The target was UPF0102 protein BHAP_0762, from Bifidobacterium.

Target sequence: MNDVPPDQLTLQELYDAIADYTLPPAMLGVLGEHIAARWLEEHGYTVISRNWHSRFGELDLVVMNADRRLIFVEVKTRRSTRFGIPQESVTARKQANLKRTVAYWFMEPEHRIPHIGTRFDVIAILAPIGMEPTVNHIEGAF

Starting binder sequence: SREERDRELAEELAFLVLDKAEETGKIEEAFRALVQFLDGQGSAAVYREGLRSAVDEIRERGKDEAAEILRRILEE

Predicted structure:
């Protein structure tokens, strides 16, 4: 675990790592993102980009599905099932920033990949200490 | 309004894309990528209104060739 980079771990090894009570809190999101990427690969997606950063924000994962749709995935990882007061939608400001970030992502020549369209998804990971995480893939979340 | 924000966003994105594309010299490819992306979003018609407004603004700033490129793409 501490000696092996997360991108070299199997999905089960990632599950074991994220459930470990000694995991530093700062690593929770990092492992969550690795779990999401490996989980998507096992479910037929191809990972195109990880942790892409721009001045407008970050793209956690960019993947392509079997139909060649390009999908921008936000990964949300938490320890508990506590449900806060519902946000009925992502704010208009956050959605606009995401679109700025995606437009900028496409400006890199290597990211102009043939595709039939785009989609925004969420992968929500519930990762209680000492238990196997639950991965919930929400297609077309915004 | 949401429509006003979407129109303004599209206009902003056109200038963002133009600024980046002038650094790389591939303005037409950049505008096509932007139009394809926005056409796939909800409010596509509203985004196209914003892009048409951007054509006028780009031309007013003396960038006639870039304005004509975007205008042609939008008419396709």
């Amino acid at each position: 675990m501490n000696d092996v980079p997360p991108d070299q771990l199997t999905l089960q090894e990632l599950y074991d790592a994220i459930a470990d009570y000694t995991l530093p809190p700062a690593m929770l999101g990092v492992l969550g993102e690795h779990i999401a990427a490996r989980w998507l690969e096992e479910h037929g997606y191809t990972v195109i980009s990880r942790n892409w950063h721009s001045r407008f924000g970050e793209l956690d994962l960019v993947v392509m599905n079997a139909d060649r749709r390009l999908i921008f995935v936000e990964v949300k990882t938490r320890r508990s099932t506590r449900f806060g007061i519902p946000q009925e939608s992502v704010t208009a400001r956050k959605q606009a920033n995401l679109k700025r970030t995606v437009a900028y992502w496409f400006m890199e020549p290597e990211h102009r990949i043939p595709h039939i369209g785009t989609r925004f998804d969420v992968i929500a990971i519930l990762a209680p200490i000492g238990m196997e995480p639950t991965v919930n893939h929400i297609e077309g979340a915004f | 309004s949401r429509e006003e924000r979407d129109r303004e966003l599209a206009e902003e994105l056109a200038f963002l894309v133009l600024d980046k594309a002038e650094e790389t010299g591939k303005i037409e490819e950049a505008f096509r990528a932007l139009v394809q992306f926005l056409d796939g979003q909800g409010s596509a018609a509203v985004y196209r209104e914003g892009l048409r407004s951007a054509v006028d603004e780009i031309r007013e700033r003396g960038k006639d060739e870039a304005a004509e490129i975007l205008r042609r793409i939008l008419e396709e």

Every structure and every change in binding described here was predicted by computer, and none was measured.

## Round 1: Q36→R

Compared with the starting design, our current lead, Q36→R was predicted to bind far worse. Q36, on the binder's second helix, had only grazed H115 in a target loop. With arginine there, the binder could no longer be placed reliably. A longer, positively charged side chain may have been awkward beside that loop, though so faint a contact hardly explained so large a loss.

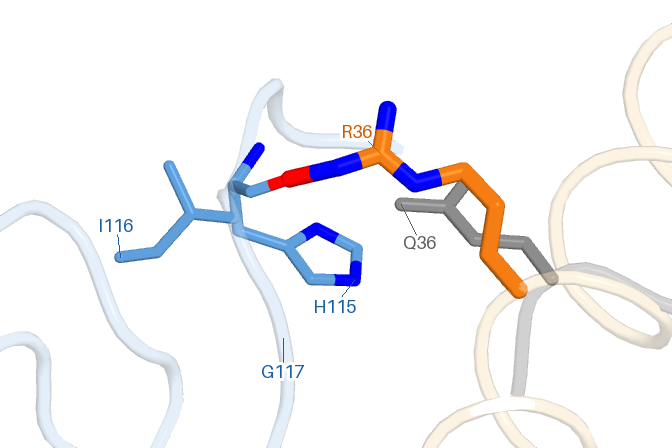
Q36→R beside target H115, I116 and G117, with the old side chain in gray, the new one in orange and the target's residues in blue. Here and below, any dashes link polar atoms that lie close in one sampled model; the text goes by what most predictions agree on, which may be fewer bonds.

## Round 2: E12→D

The E12→D variant was a worse predicted binder than the current lead. E12, on the first helix, had lain against the target's R100 and formed a salt bridge with it. Aspartate kept the charge but was one carbon shorter, and the binding position became uncertain. The likely lesson was that reach mattered along with charge.

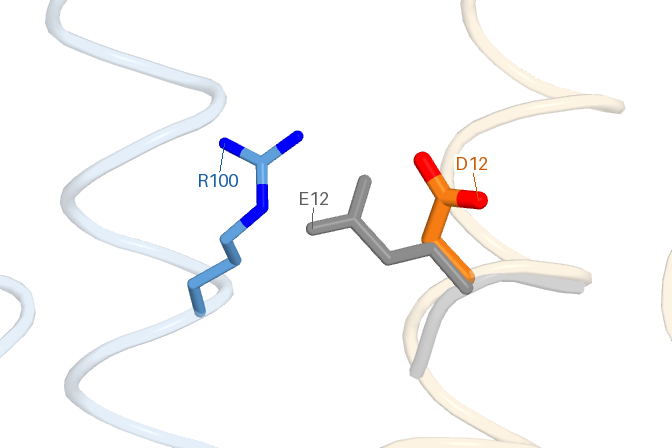
E12→D with target R100.

## Round 3: Q41→E

Q41→E brought no predicted gain and no loss. Q41, in the loop after the second helix, had rested on target K99 and hydrogen-bonded to T118. Glutamate stayed against K99 and added a salt bridge, but the T118 bond disappeared, as did one from the binder's Y47 to K99. The exchanges seemed to cancel, and the lead kept its glutamine.

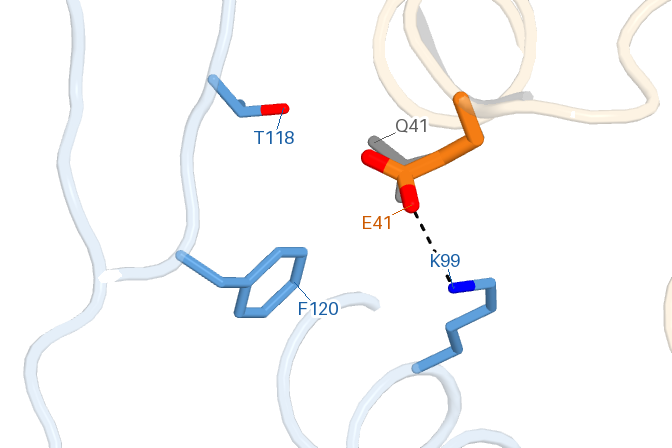
Q41→E with target K99, T118 and F120.

## Round 4: A33→R + F37→V

For this binder, A33→R + F37→V severely hindered predicted binding. Both positions were on the second helix. A33 had brushed target F106 and M107, while F37 had nestled among K99, V102, F106 and F120. The variant found no dependable placement. Valine may have underfilled that largely hydrophobic patch, or arginine may have brought charge too near it; the pair could not tell us which.

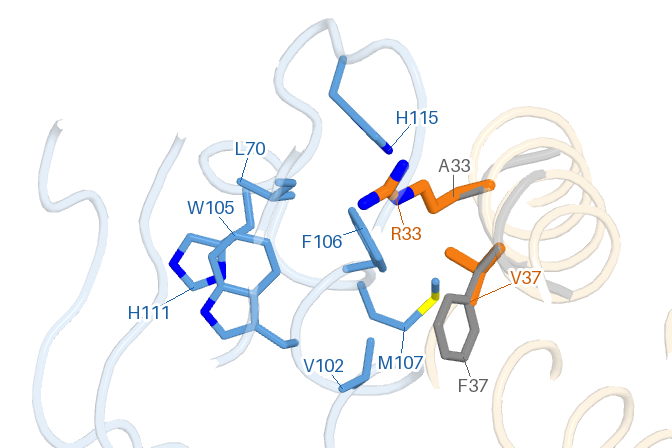
A33→R + F37→V, laid onto the earlier design's pose, with target residues including V102, F106, M107 and H115.

## Round 5: E29→K

With E29→K, the binder was expected to grip the target far worse. E29, on the second helix, had formed a salt bridge with R112 in a target loop. Lysine reversed the charge, presumably turning attraction into repulsion, and no convincing complex emerged.

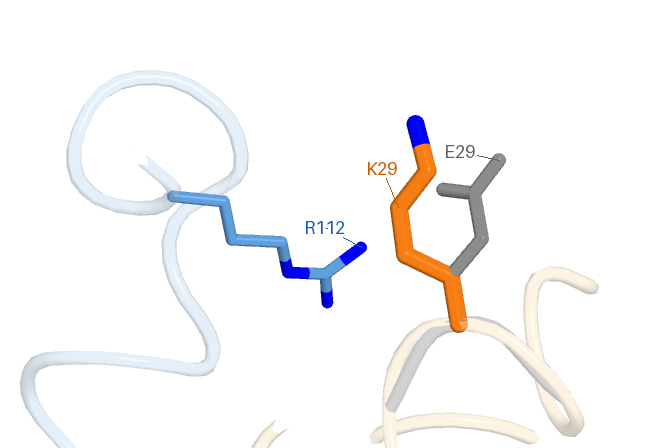
E29→K, laid onto the earlier design's pose, with target R112.

## Round 6: L9→W + F37→M

What L9→W + F37→M produced was much weaker predicted binding. L9, on the first helix, had sat against A96, K99 and R100 of a target helix. Tryptophan added considerable bulk there, while methionine replaced the flat ring of F37 with a flexible chain. Both were hydrophobic, yet the binder's placement became unreliable. Shape probably mattered at one position or both.

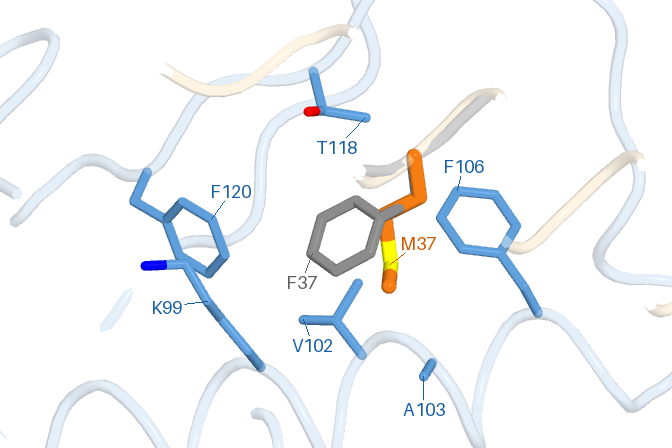
F37→M, laid onto the earlier design's pose, with target K99, V102, A103, F106, T118 and F120.

## Round 7: L9→R

Against the current lead, L9→R came out far worse in the prediction. Leucine had fitted beside target A96, and the long stems of K99 and R100 could offer it a greasy surface despite their charged tips. Arginine brought another positive charge to that spot, and no clear binding position remained. A compact, uncharged side chain seemed to suit it better.

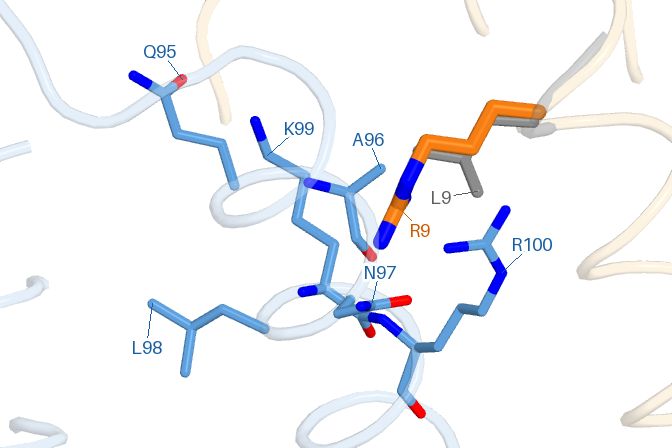
L9→R, laid onto the earlier design's pose, with the target stretch from Q95 to R100.

## Round 8: F37→S

The F37→S variant was a far poorer predicted binder than the current lead. Tiny, polar serine could hardly cover target V102, F106, F120 and the stem of K99 as the ring had, and the complex was left unresolved. Because this substitution came alone, it gave direct evidence that the design depended on F37.

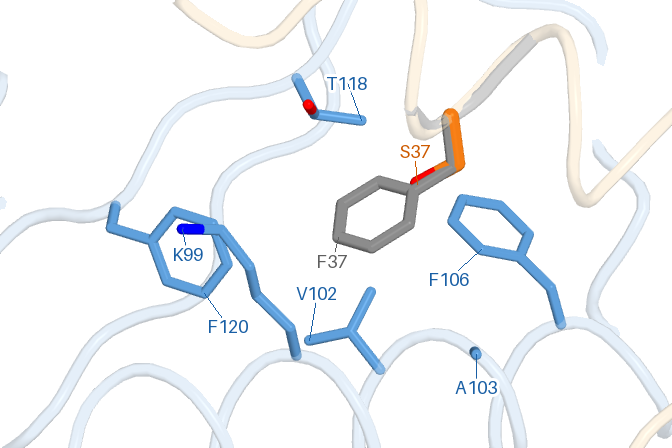
F37→S, laid onto the earlier design's pose, with target K99, V102, A103, F106, T118 and F120.

## Round 9: G40→S

G40→S was a keeper, predicted to bind the target better. Glycine, at the end of the second helix, had made no lasting contact. Serine settled against target G117 and hydrogen-bonded to T118 on the adjoining strand. A small hydroxyl-bearing side chain apparently had just the reach to use that space. This variant became the current lead.

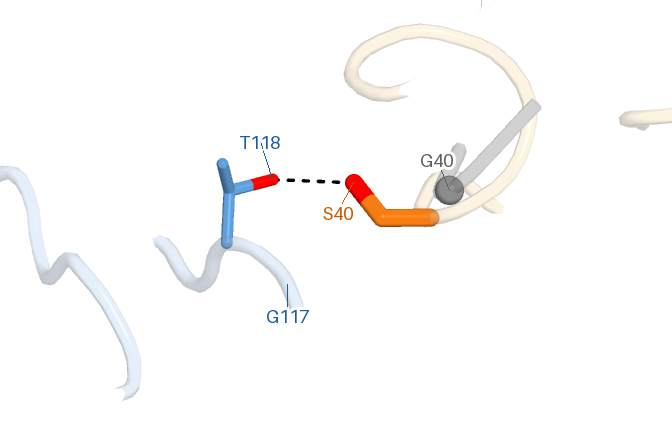
G40→S with target G117 and T118.

## Round 10: A30→L + F37→Q

A30→L + F37→Q greatly impaired predicted binding. A30, on the second helix, had touched target M107, and F37 in this lead also reached T118. With both replaced, the binder had no trustworthy position. Leucine might have crowded M107, but putting a polar amide in place of the ring could have been enough, given the result with serine at 37.

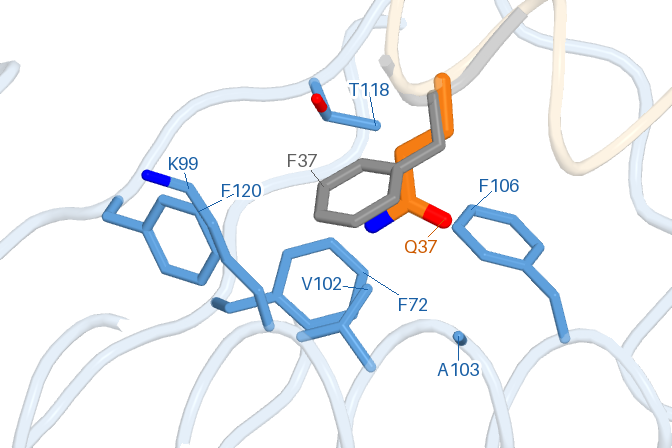
F37→Q, laid onto the earlier design's pose, with target residues including K99, V102, F106, T118 and F120.

## Round 11: S40→Q

With S40→Q, the modelled grip on the target was far worse. Serine had lain against target G117 while bonding to T118. Glutamine could also make hydrogen bonds, but the variant did not dock convincingly. Since both glycine and serine had been accommodated, the longer side chain was probably too big so close to the target's backbone.

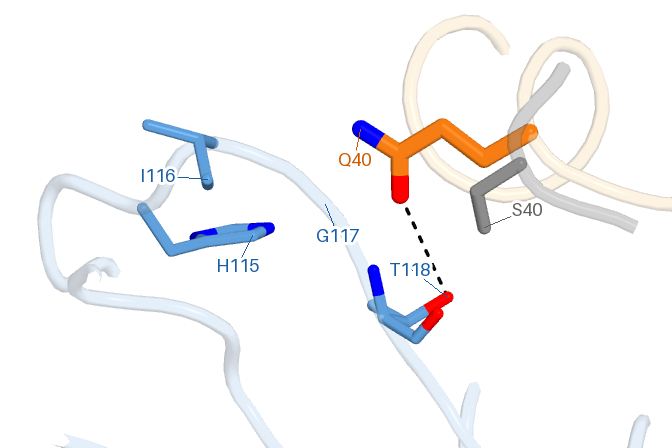
S40→Q with target H115, I116, G117 and T118.

## Round 12: V17→F

The result of V17→F was much weaker predicted binding. V17, on the first helix, had rested on target M107. Phenylalanine kept that contact and reached A103, as did the binder's L13 and F37. Elsewhere in the binder, however, L9 lost K99, L16 lost Y104 and A30 lost M107. The ring appeared to shift the helices' fit, so that its new contact came at its neighbors' expense.

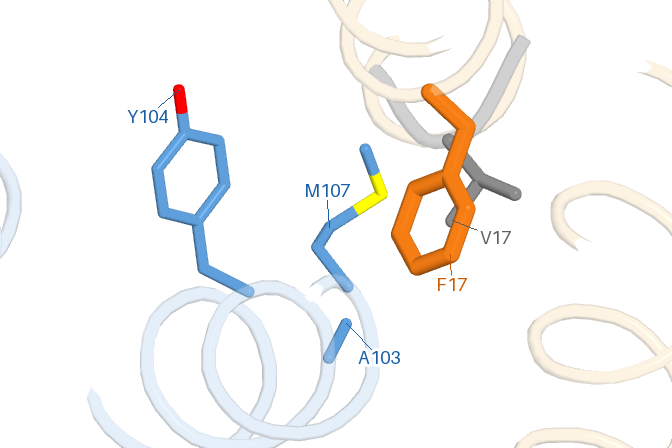
V17→F with target A103, Y104 and M107.

## Round 13: Q41→E

Set against the current lead, which now carried S40, Q41→E was predicted to bind better. Glutamine had been bonding to target T118 and touching F120. Glutamate instead lay against K99 and formed a salt bridge, while the binder's hydrogen bonds from S40 to T118 and from Y47 to K99 were lost.

The same substitution had been neutral in round 3, so its value seemed to depend on the neighboring serine, although the contacts did not show why. E41 joined S40 in the lead.

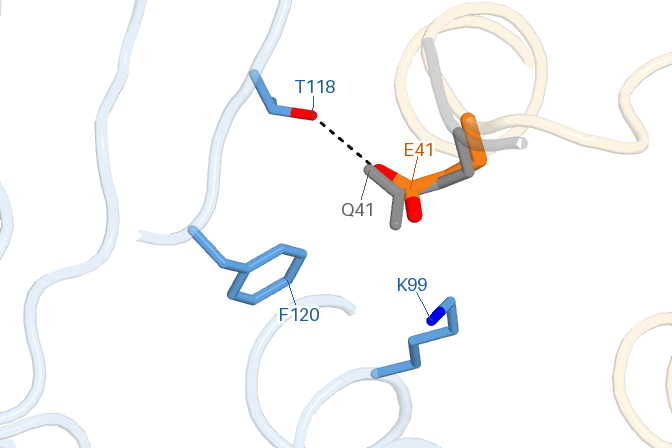
Q41→E with target K99, T118 and F120.

## Round 14: L13→V + S40→I

The L13→V + S40→I variant was expected to be a far worse binder than the current lead. L13, on the first helix, had leaned on target R100, and S40 on G117. No reliable complex was found. Valine may have fallen short of R100, and isoleucine may have crowded G117, as glutamine seemed to, but the two effects could not be separated.

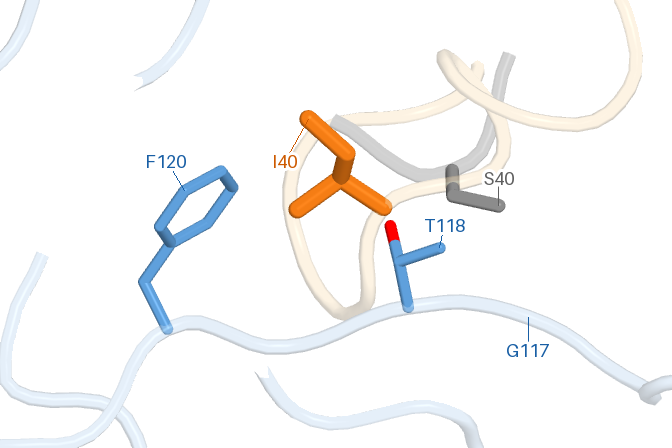
S40→I with target G117, T118 and F120.

## Round 15: Q36→R

Q36→R was one to drop, with worse predicted binding. In this lead, Q36 touched target H115 and hydrogen-bonded to its backbone. Arginine kept the touch but lost the bond, which suggested that the amide suited this loop better. The penalty was milder than in round 1, and this time the binder held a defined position.

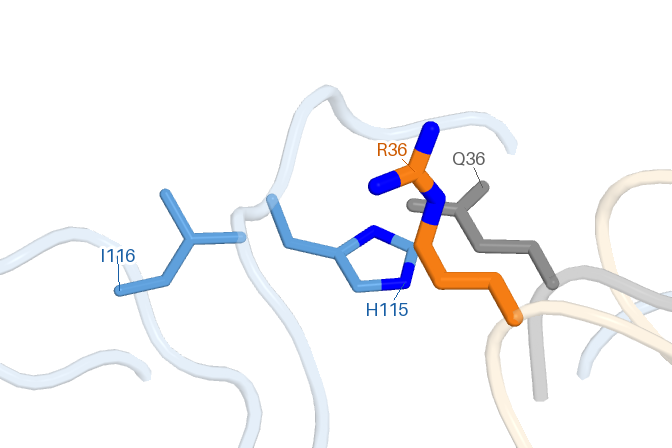
Q36→R with target H115 and I116.

## Round 16: E12→K + F37→Y

For this binder, E12→K + F37→Y badly hurt predicted binding, and its placement became uncertain. Lysine put a positive charge where E12 had paired with target R100. Tyrosine kept the ring at 37 but added a hydroxyl where phenylalanine had packed among V102, F106 and F120. The charge reversal alone might have sufficed, so tyrosine's own effect remained unknown.

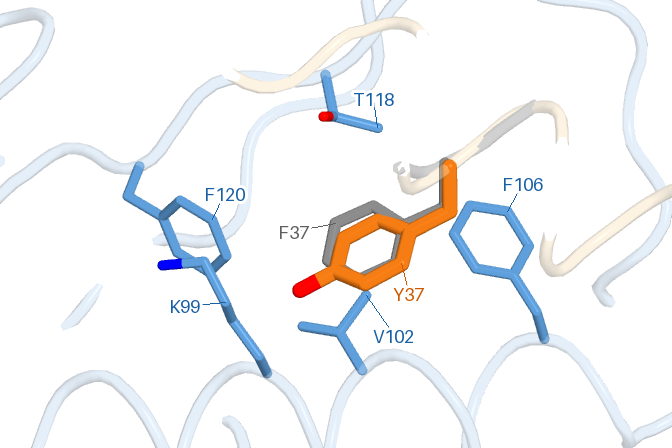
F37→Y, laid onto the earlier design's pose, with target K99, V102, F106, T118 and F120.

## Round 17: A21→G + A33→I

With A21→G + A33→I, the binder was predicted to grip the target better. Position 21, on the first helix, made no persistent contact before or after. At 33, alanine had touched only target F106, whereas isoleucine spanned F106, M107 and R112. The binder's E29 now packed against R112 and Y47 regained its bond to K99, although E41 stopped packing against that lysine.

Fuller hydrophobic coverage by isoleucine was a plausible explanation, but neither substitution was tried alone. Both were carried forward.

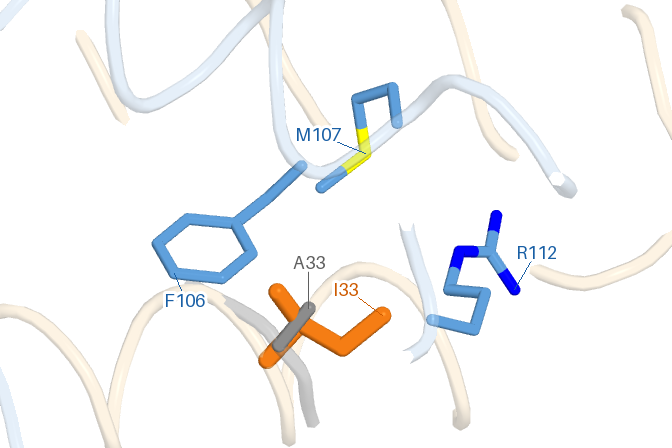
A33→I with target F106, M107 and R112.

## Round 18: L16→K + Q36→I

What L16→K + Q36→I gave was far weaker predicted binding. L16, on the first helix, had packed against the target's aromatic F56 and Y104, and Q36 had bonded to the backbone of H115. Lysine brought charge to the aromatic patch, while isoleucine's side chain could form no hydrogen bond. Either could have explained why the binder no longer found a secure position, and the lead stayed unchanged.

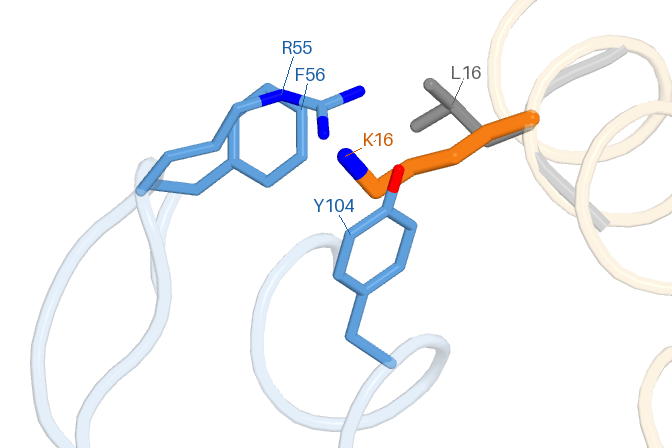
L16→K, laid onto the earlier design's pose, with target R55, F56 and Y104.

## What the predictions favored

The best design overall came from round 17 and carried A21→G + A33→I + G40→S + Q41→E. It was predicted to bind far better than the start, with a confidently modelled interface.

Final binder sequence: SREERDRELAEELAFLVLDKGEETGKIEEAFRILVQFLDSEGSAAVYREGLRSAVDEIRERGKDEAAEILRRILEE

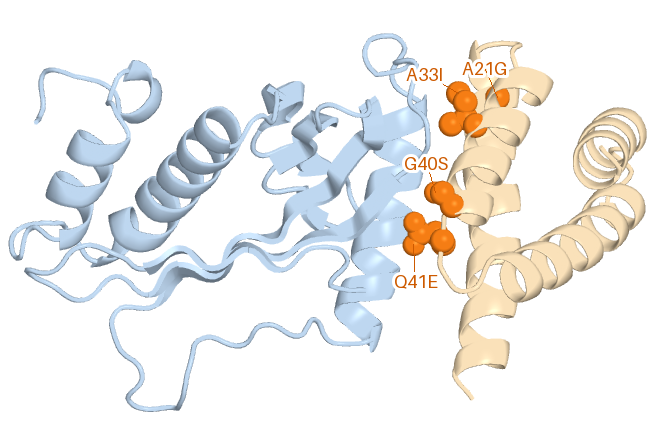
The whole final complex, with the target in pale blue, the binder in pale orange and the side chains that differ from the start as orange spheres.

The predictions favored a closely fitted hydrophobic center. The binder's F37 covered target K99, V102, F106, T118 and F120, and every variant that replaced it fared far worse, though only serine was tried alone. Beside it, I33 covered F106, M107 and R112. Along the first helix, medium-sized aliphatic side chains suited the surface: L9 against A96, K99 and R100, L13 against R100, L16 against F56 and Y104, and V17 against M107, which the binder's K20 also touched.

Around that center, the predictions favored glutamates facing the target's positive charges, with E12 at R100, E29 at R112 and E41 at K99. Neutral polar groups supplied hydrogen bonds, from Q36 to the backbone of H115 and from Y47 to K99. In the final complex, both S40 and E41 bonded to T118, with the small serine also reaching its backbone.

The clearest things to avoid were a positive charge at binder position 9, 29 or 36, a shortened acid at 12, a small polar residue at 37, and extra bulk at 17 or 40. In these models, an added contact was worth having when the rest of the interface could accommodate it.